# Mutating a nanobody against RPM1 from Acorus calamus

The site on this target, the disease resistance protein RPM1 from Acorus calamus, poses a problem of mixed chemistry. Its strands carry acidic and basic side chains near a tryptophan, while leucines, prolines and an isoleucine offer nonpolar surface. Any binder has to cover such a surface while compensating the polar groups that it takes away from water.

All structures and binding changes here are computed predictions, not laboratory measurements.

Target sequence, possibly a single domain of the protein: MPCLKELSLWRCRELKRLPRGIEHLTTLQELRMDNMSEELLERMRGQGVDREKISHTPKVIHVRHNSNGEYKEEMFS

Starting nanobody (VHH): EVQLVESGGGLVQAGGSLGLSCSASGLILIGYATGWYRQAPGKQREFVARIQFLIPPEYADTVKGRFTISRDNAKNTVYLQMNSLKPEDTAVYYCSSPDRYGREYWGQGTLVTVSS

Computed backbone of the complex, before any changes:
Amino acid sequence: MPCLKELSLWRCRELKRLPRGIEHLTTLQELRMDNMSEELLERMRGQGVDREKISHTPKVIHVRHNSNGEYKEEMFS
Amino acid sequence: EVQLVESGGGLVQAGGSLGLSCSASGLILIGYATGWYRQAPGKQREFVARIQFLIPPEYADTVKGRFTISRDNAKNTVYLQMNSLKPEDTAVYYCSSPDRYGREYWGQGTLVTVSS
Repeated sequence: MPCLKELSLWRCRELKRLPRGIEHLTTLQELRMDNMSEELLERMRGQGVDREKISHTPKVIHVRHNSNGEYKEEMFS
Repeated sequence: EVQLVESGGGLVQAGGSLGLSCSASGLILIGYATGWYRQAPGKQREFVARIQFLIPPEYADTVKGRFTISRDNAKNTVYLQMNSLKPEDTAVYYCSSPDRYGREYWGQGTLVTVSS
């Protein structure tokens, strides 16, 4: 695998879970997600089944701009 | 400074093919969503295609089956192969990518003209 440090997933609302293979990006320092589905986000919250897939990534953040221009952040680690 | 530079535009006859490329400096594209957009005269800019690492490419319904987005990571370049071109595809084509903070960068555009 390349030594990818940063990955941004952008406006993929049809994606219901973290993409296959993301758990192998062990050098990843930041995962940024923009306007993803709530189903995907619930899998990473609390006791969600995808939490372990991002456990080696120090910064995991989701941001959302709604139609009013409001900006919301959520950190997952 | 982030710069995106499109190339490959030109004049092509309907039914023909044309390949566009988007080269980047100041941003390593593999880690970000890179997309192609287009704007015809008098119309709003519209989404054409997007490529993201680990995610299948996305396409607008109007281009599915005719256009293919791809990436060459060694060249830090994203491509748009356009086949079966129609006059309705005439537009300025733009490459765009966010940075790590979500700020969107745009190229200057490359003109594609499809004659009947």

Residues are numbered sequentially along each chain, not by an antibody scheme. Every mutation is in the binder, and each mutant is compared with the parent sequence, the best design at that point.

## 1. Gly31Ser

Gly31 in CDR1 forms a backbone-to-backbone hydrogen bond with target Ser8. With Gly31Ser, predicted binding moves upward, and this mutant becomes the parent sequence.

Ser31 keeps that bond, rests against target Glu6 and hydrogen-bonds to its backbone. Binder Ile55 also gains contact with target Pro19. A small polar side chain probably reinforces the pairing with the target strand.

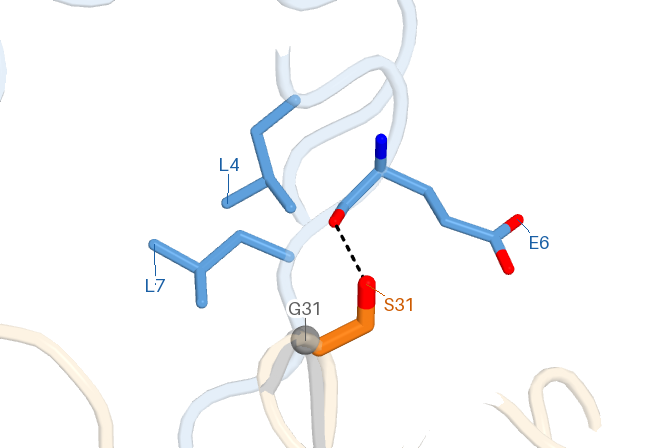
Gly31Ser, with the old side chain in gray, the new one in orange, and target Leu4, Glu6 and Leu7 in blue. Only one of the repeated predictions is pictured each time, with dashes for its possible hydrogen bonds; the text counts only contacts that most of the models share.

## 2. Tyr101Phe

Tyr101 in CDR3 only grazes target Arg32. According to the prediction, the Tyr101Phe mutant binds about as well as the parent sequence, which stays.

Phe101 makes no lasting target contact. The tyrosine hydroxyl appears to contribute little here.

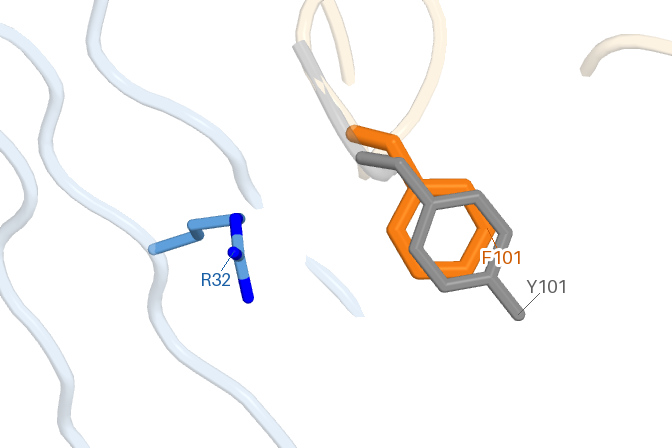
Tyr101Phe beside target Arg32.

## 3. Leu54Trp and Glu104Asp

Leu54 in CDR2 lies against target Pro19 and Ile22. Glu104 in CDR3 touches target Trp10 and forms a salt bridge with target Arg11. Predicted binding after both mutations is worse than that of the parent sequence, so neither is kept.

The mutant cannot be placed reliably on the target. Tryptophan may be too bulky, or the shorter aspartate may fall short of Arg11, but the effects cannot be separated.

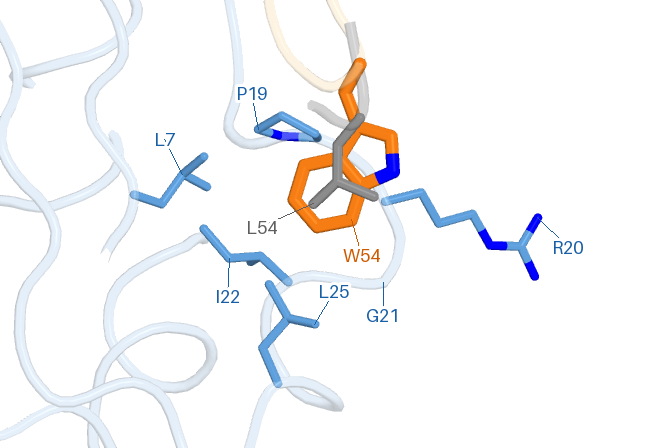
Leu54Trp among target residues including Pro19, Ile22 and Leu25.

## 4. Gln52Asp

Gln52 in CDR2 sits against target Trp10 and hydrogen-bonds to its backbone. Between Gln52Asp and the parent sequence, the predicted advantage goes to the parent by a wide margin.

No dependable bound arrangement emerges. Aspartate is shorter, charged and lacks the amide's hydrogen-bond donor, so it plausibly cannot replace glutamine against the backbone.

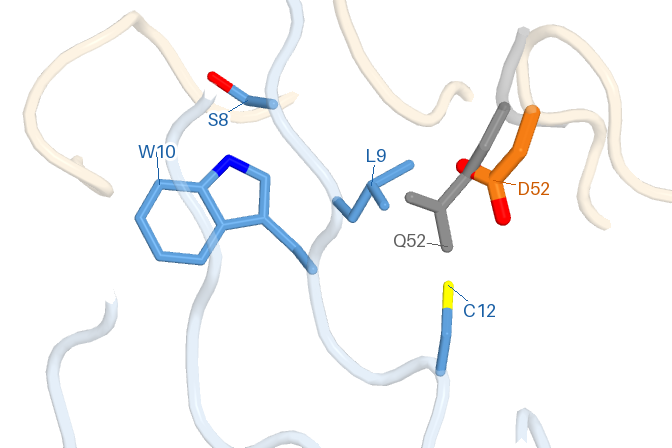
Gln52Asp with target Ser8, Leu9, Trp10 and Cys12.

## 5. Glu58Leu and Tyr101Met

Glu58 in CDR2 has no consistent target contact, and Tyr101 brushes target Arg32. Predicted binding shows no clear shift with this pair, and the parent sequence stands.

Neither new side chain engages the target. Binder Ile55 loses target Pro19, and binder Arg100 comes near the likewise positive target Lys59, without evident net cost.

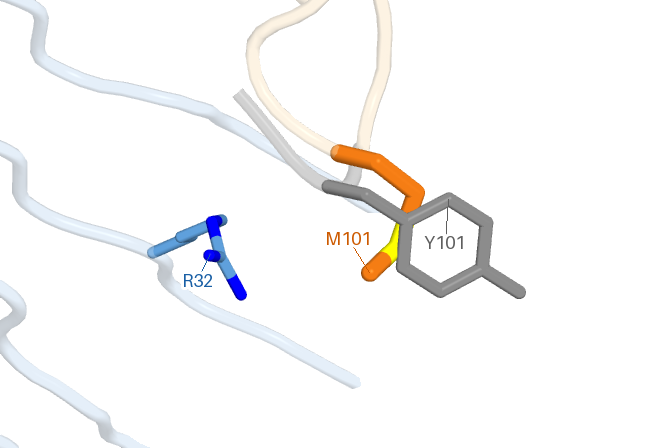
Tyr101Met beside target Arg32.

## 6. Gln52Arg and Arg100Asn

Gln52 holds target Trp10. Arg100 in CDR3 forms salt bridges with target Glu6 and Glu30, and its backbone hydrogen-bonds to target Arg32. The prediction has this mutant binding far worse than the parent sequence, and it is dropped.

Its placement is too uncertain to read contacts. Losing Gln52 is a plausible cause, given Gln52Asp, although Arg100Asn may contribute.

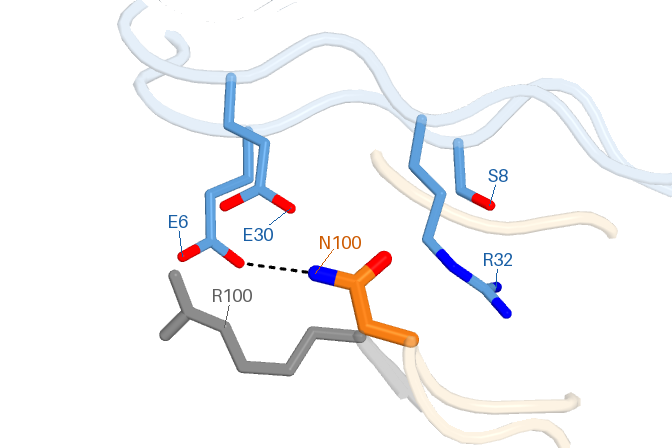
Arg100Asn with target Glu6, Ser8, Glu30 and Arg32.

## 7. Ser31Asn and Tyr32Lys

Ser31 bonds to the target backbone at Glu6 and Ser8, while its CDR1 neighbor Tyr32 hydrogen-bonds to Glu6 and leans on Ser8. Modelled binding after these mutations is worse than that of the parent sequence, which is retained.

Asn31 preserves the serine's bonds and also reaches target Leu4 and Leu7. Lys32 loses the Glu6 bond and scarcely meets Ser8. This casts suspicion on lysine, but neither mutation is tested alone.

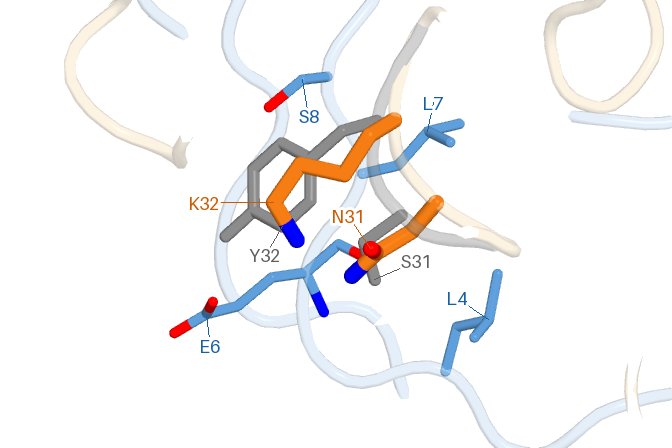
Ser31Asn and Tyr32Lys with target Leu4, Glu6, Leu7 and Ser8.

## 8. Tyr32Lys and Phe53Asn

Tyr32 contacts target Glu6 and Ser8, and Phe53 in CDR2 nestles among target Pro2, Leu4, Leu7 and Leu25. Against this double mutant, the parent sequence holds a large predicted advantage.

The complex has no trustworthy geometry. A polar asparagine probably suits the leucine patch poorly, though Tyr32Lys may share the blame.

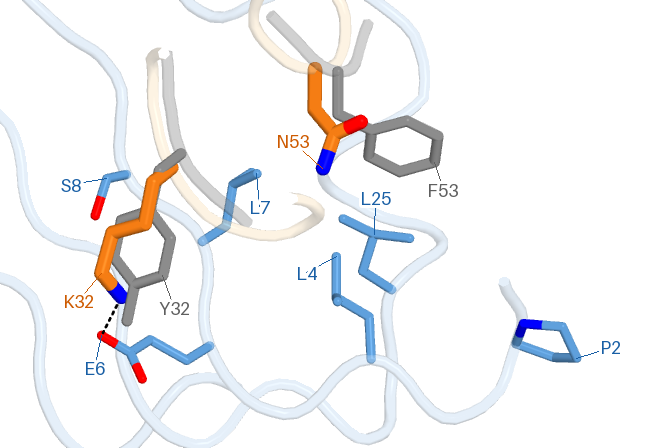
Phe53Asn and Tyr32Lys with target Pro2, Leu4, Glu6, Leu7, Ser8 and Leu25.

## 9. Phe53Tyr

This mutation adds a hydroxyl to the ring that covers target Pro2, Leu4, Leu7 and Leu25. Computed binding stays roughly level, and the parent sequence is unchanged.

Tyr53 retains the leucine contacts and touches target Met1 in place of Pro2. The shared aromatic ring seems to be what the patch needs.

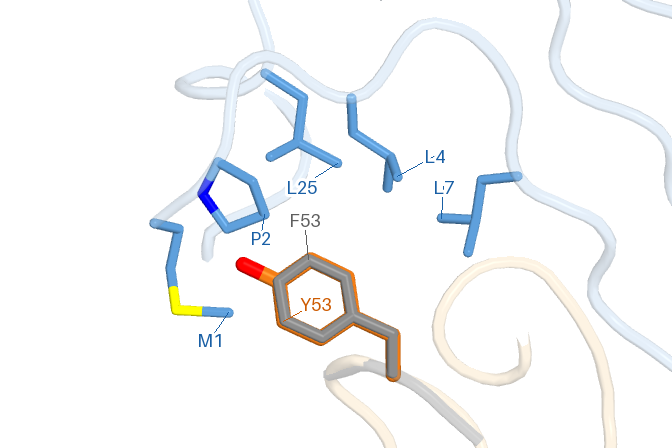
Phe53Tyr with target Met1, Pro2, Leu4, Leu7 and Leu25.

## 10. Tyr101Arg

Tyr101, at the fringe of target Arg32, becomes a positively charged residue. According to the prediction, Tyr101Arg binds much like the parent sequence, and it is not adopted.

Arg101 finds no stable partner. As with phenylalanine and methionine, the side chain is probably too peripheral to matter in this background.

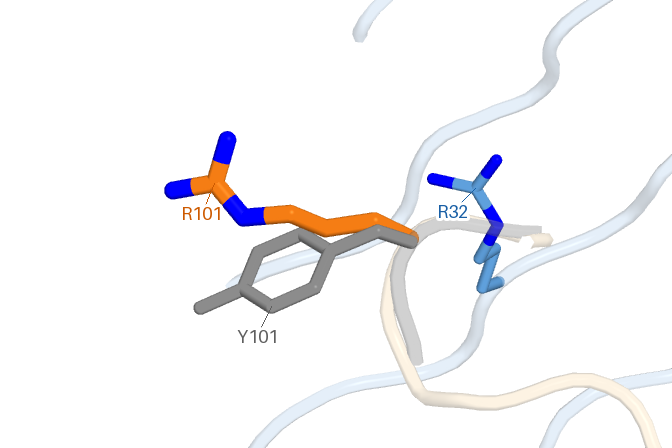
Tyr101Arg beside target Arg32.

## 11. Ile30Leu

Ile30 in CDR1 makes only glancing contact with target Pro2, Leu4 and Leu7. Expected binding after Ile30Leu is on par with that of the parent sequence, so isoleucine stays.

Leu30 settles against Leu4, apparently too small a change to register.

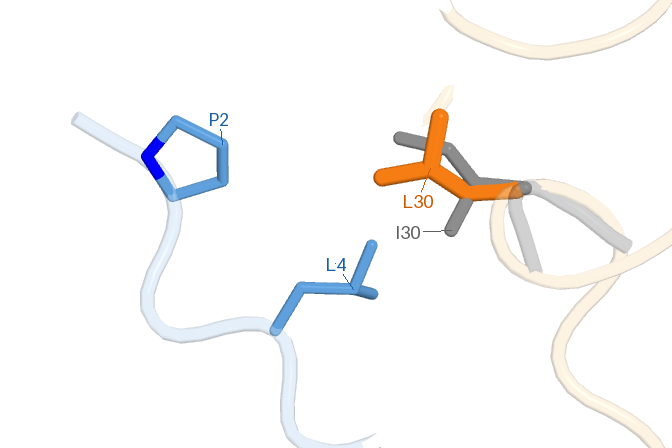
Ile30Leu near target Pro2 and Leu4.

## 12. Ser31Phe and Arg100Asp

Ser31 lies along the target strand at Glu6 and Ser8, and Arg100 pairs with target Glu6 and Glu30. The computed comparison strongly favors the parent sequence over this mutant.

No reliable binding mode is found. Phenylalanine may crowd the strand pairing, and aspartate may be repelled by the glutamates. Either could account for the loss.

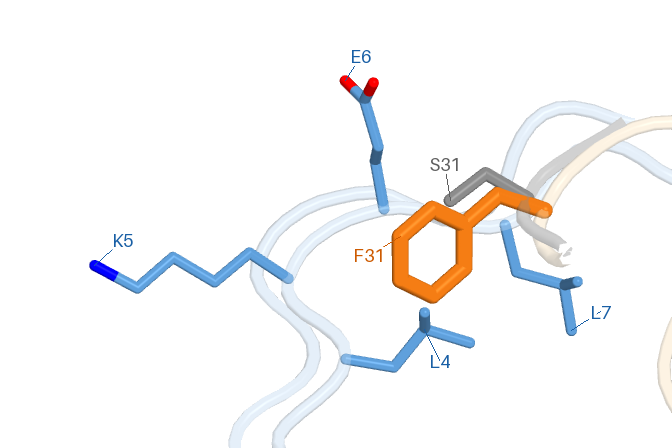
Ser31Phe, with the mutant laid onto the parent's pose, near target Leu4, Lys5, Glu6 and Leu7.

## 13. Ala33Gly

Ala33 in CDR1 touches target Trp10. With Ala33Gly, predicted binding moves in no clear direction, and the parent sequence remains.

Gly33 gives up the contact, which suggests that the methyl group adds little around the tryptophan.

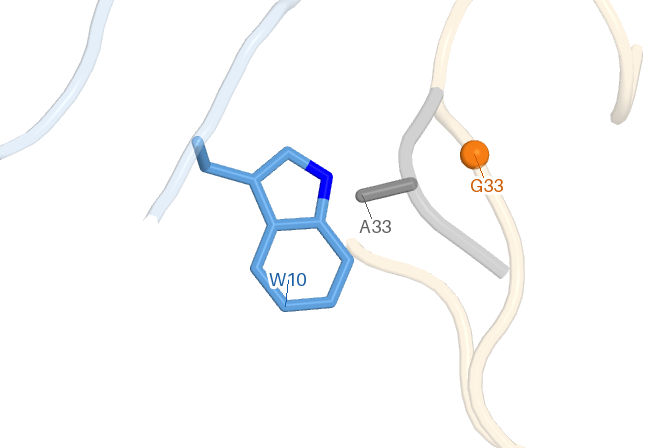
Ala33Gly beside target Trp10.

## 14. Arg50Tyr and Pro98Asp

Arg50 in CDR2 skims target Trp10 and Arg11, and Pro98 in CDR3 rests on Trp10. The mutant is predicted to bind worse than the parent sequence and is set aside.

Tyr50 and Asp98 make much the same contacts, so these do not explain the loss. Altered loop rigidity or charge is a possible cause.

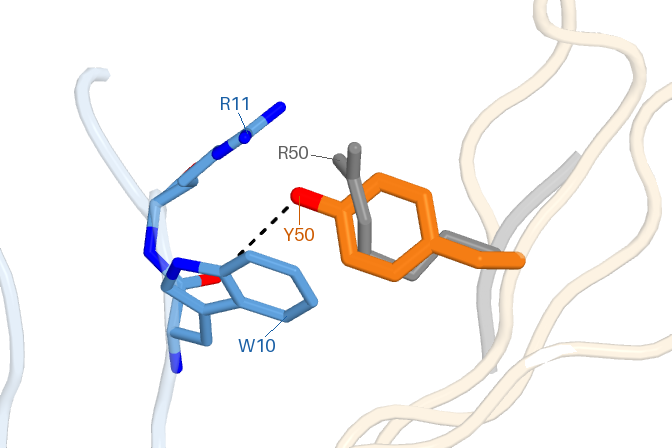
Arg50Tyr near target Trp10 and Arg11.

## 15. Arg100Thr and Arg103Ser

Arg100 bridges to target Glu6 and Glu30 and bonds through its backbone to target Arg32. Arg103, also in CDR3, has no persistent target contact. Predicted binding after both mutations is better than that of the parent sequence, and both are carried forward with Ser31.

Thr100 gives up the salt bridges but keeps the backbone bond, and both it and binder Tyr101 now pack against Arg32. Less positive charge near that arginine may help, although the gain cannot be assigned to either mutation alone.

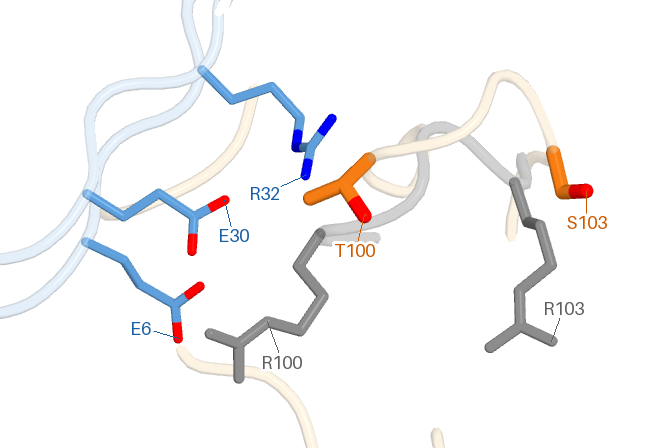
Arg100Thr and Arg103Ser with target Glu6, Glu30 and Arg32.

## 16. Arg50Tyr and Phe53Tyr

In the new parent sequence, Arg50 lies against target Trp10, and Phe53 covers target Met1, Leu4, Leu7 and Leu25. Set against this mutant, the parent has the predicted advantage and is kept.

The tyrosines retain the Trp10 and leucine contacts, but Met1 is lost, as are the packing of binder Ile55 on target Pro19 and of binder Thr100 on target Arg32. Arg50Tyr is the likelier cause, since Phe53Tyr alone is neutral, albeit in an earlier parent.

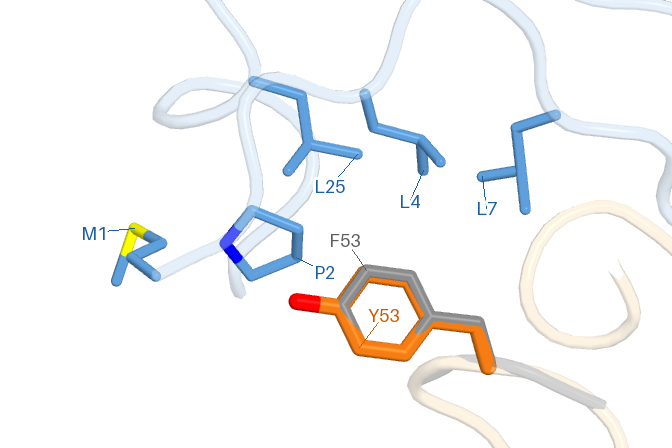
Phe53Tyr among target Met1, Pro2, Leu4, Leu7 and Leu25.

## 17. Tyr32Arg

Tyr32 hydrogen-bonds to target Glu6 and rests on target Ser8. With Tyr32Arg, the direction of predicted binding is upward, and the mutation joins the parent sequence.

The contacts do not explain the gain. Arg32 of the binder only brushes Ser8, Ser31 loses its bond to the Glu6 backbone, and Ala33 leaves target Trp10. Longer-range attraction to Glu6 is conceivable, but lysine here appears only in losing double mutants, so a general benefit of positive charge is unproven.

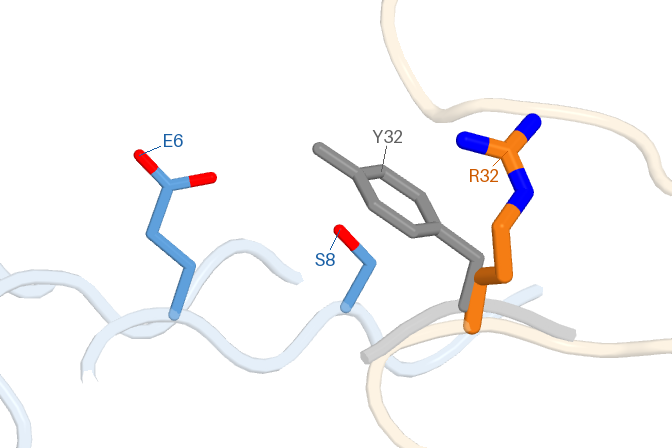
Tyr32Arg with target Glu6 and Ser8.

## 18. Ile55Leu and Thr100Arg

Ile55 in CDR2 contacts target Leu9, Cys12 and Pro19. Thr100 hydrogen-bonds to target Arg32 and His65 and lies against target Arg32 and Asp34. According to the prediction, this mutant binds far worse than the parent sequence, and it is discarded.

Leu55 keeps its partners and adds target Leu15. Arg100 regains the salt bridge to target Glu30 but loses His65 and Asp34 and sits near the positive target Arg32 and Lys59. Binder Tyr101 also loses its packing. Repulsion is a reasonable inference, though Ile55Leu is not tested separately.

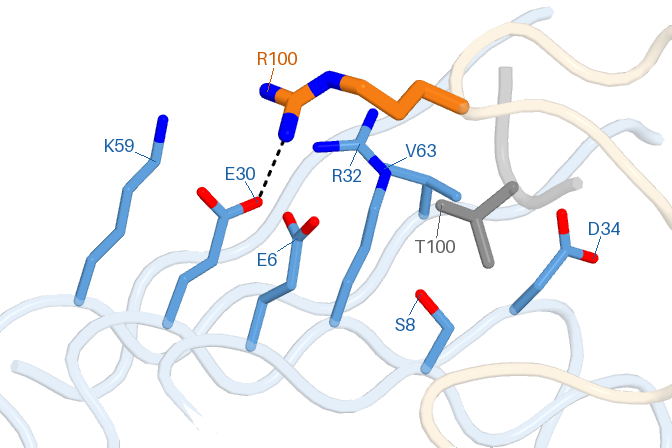
Thr100Arg among target residues including Glu30, Arg32, Asp34 and Lys59.

## The final design and what the target wants

The best design is mutant 17, carrying Gly31Ser, Tyr32Arg, Arg100Thr and Arg103Ser. It is predicted to bind far better than the starting nanobody, and its interface is modelled with confidence.

Final sequence: EVQLVESGGGLVQAGGSLGLSCSASGLILISRATGWYRQAPGKQREFVARIQFLIPPEYADTVKGRFTISRDNAKNTVYLQMNSLKPEDTAVYYCSSPDTYGSEYWGQGTLVTVSS

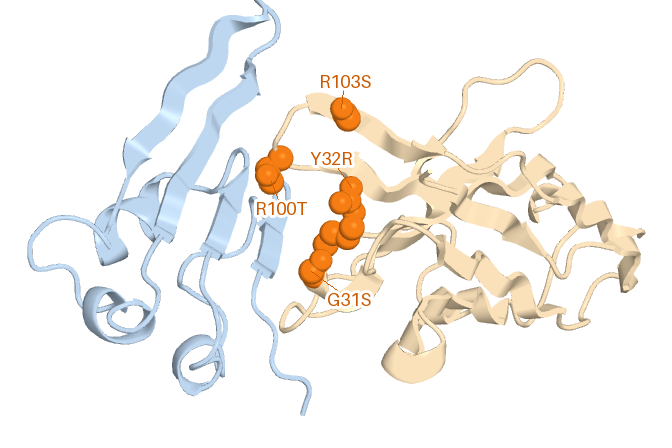
The final complex, with the target in pale blue, the binder in pale orange and the side chains that differ from the start as orange spheres.

The predictions favor a nonpolar CDR2 surface: an aromatic ring at position 53 for target Leu4, Leu7 and Leu25, with Leu54 and Ile55 covering target Leu9, Cys12, Pro19 and Ile22. They favor glutamine at 52 for the backbone of target Trp10, with binder Arg50 and Pro98 also lying against that residue.

In CDR1, they favor a small polar serine at 31, paired with the target strand, and arginine at 32, for reasons that remain unclear. In CDR3, they favor threonine at 100 together with serine at 103. Hydrogen bonds and packing around target Arg32, Asp34 and His65 appear to serve better than the original salt bridges from position 100. Binder positions 30, 33, 58 and 101 tolerate the substitutions tried, without predicted gain.

The clearest change to avoid is aspartate at 52. On the weaker evidence of double mutants, the predictions also disfavor arginine at 52, a small polar residue at 53, bulky rings at 31 or 54, tyrosine at 50, and a charge of either sign at 100.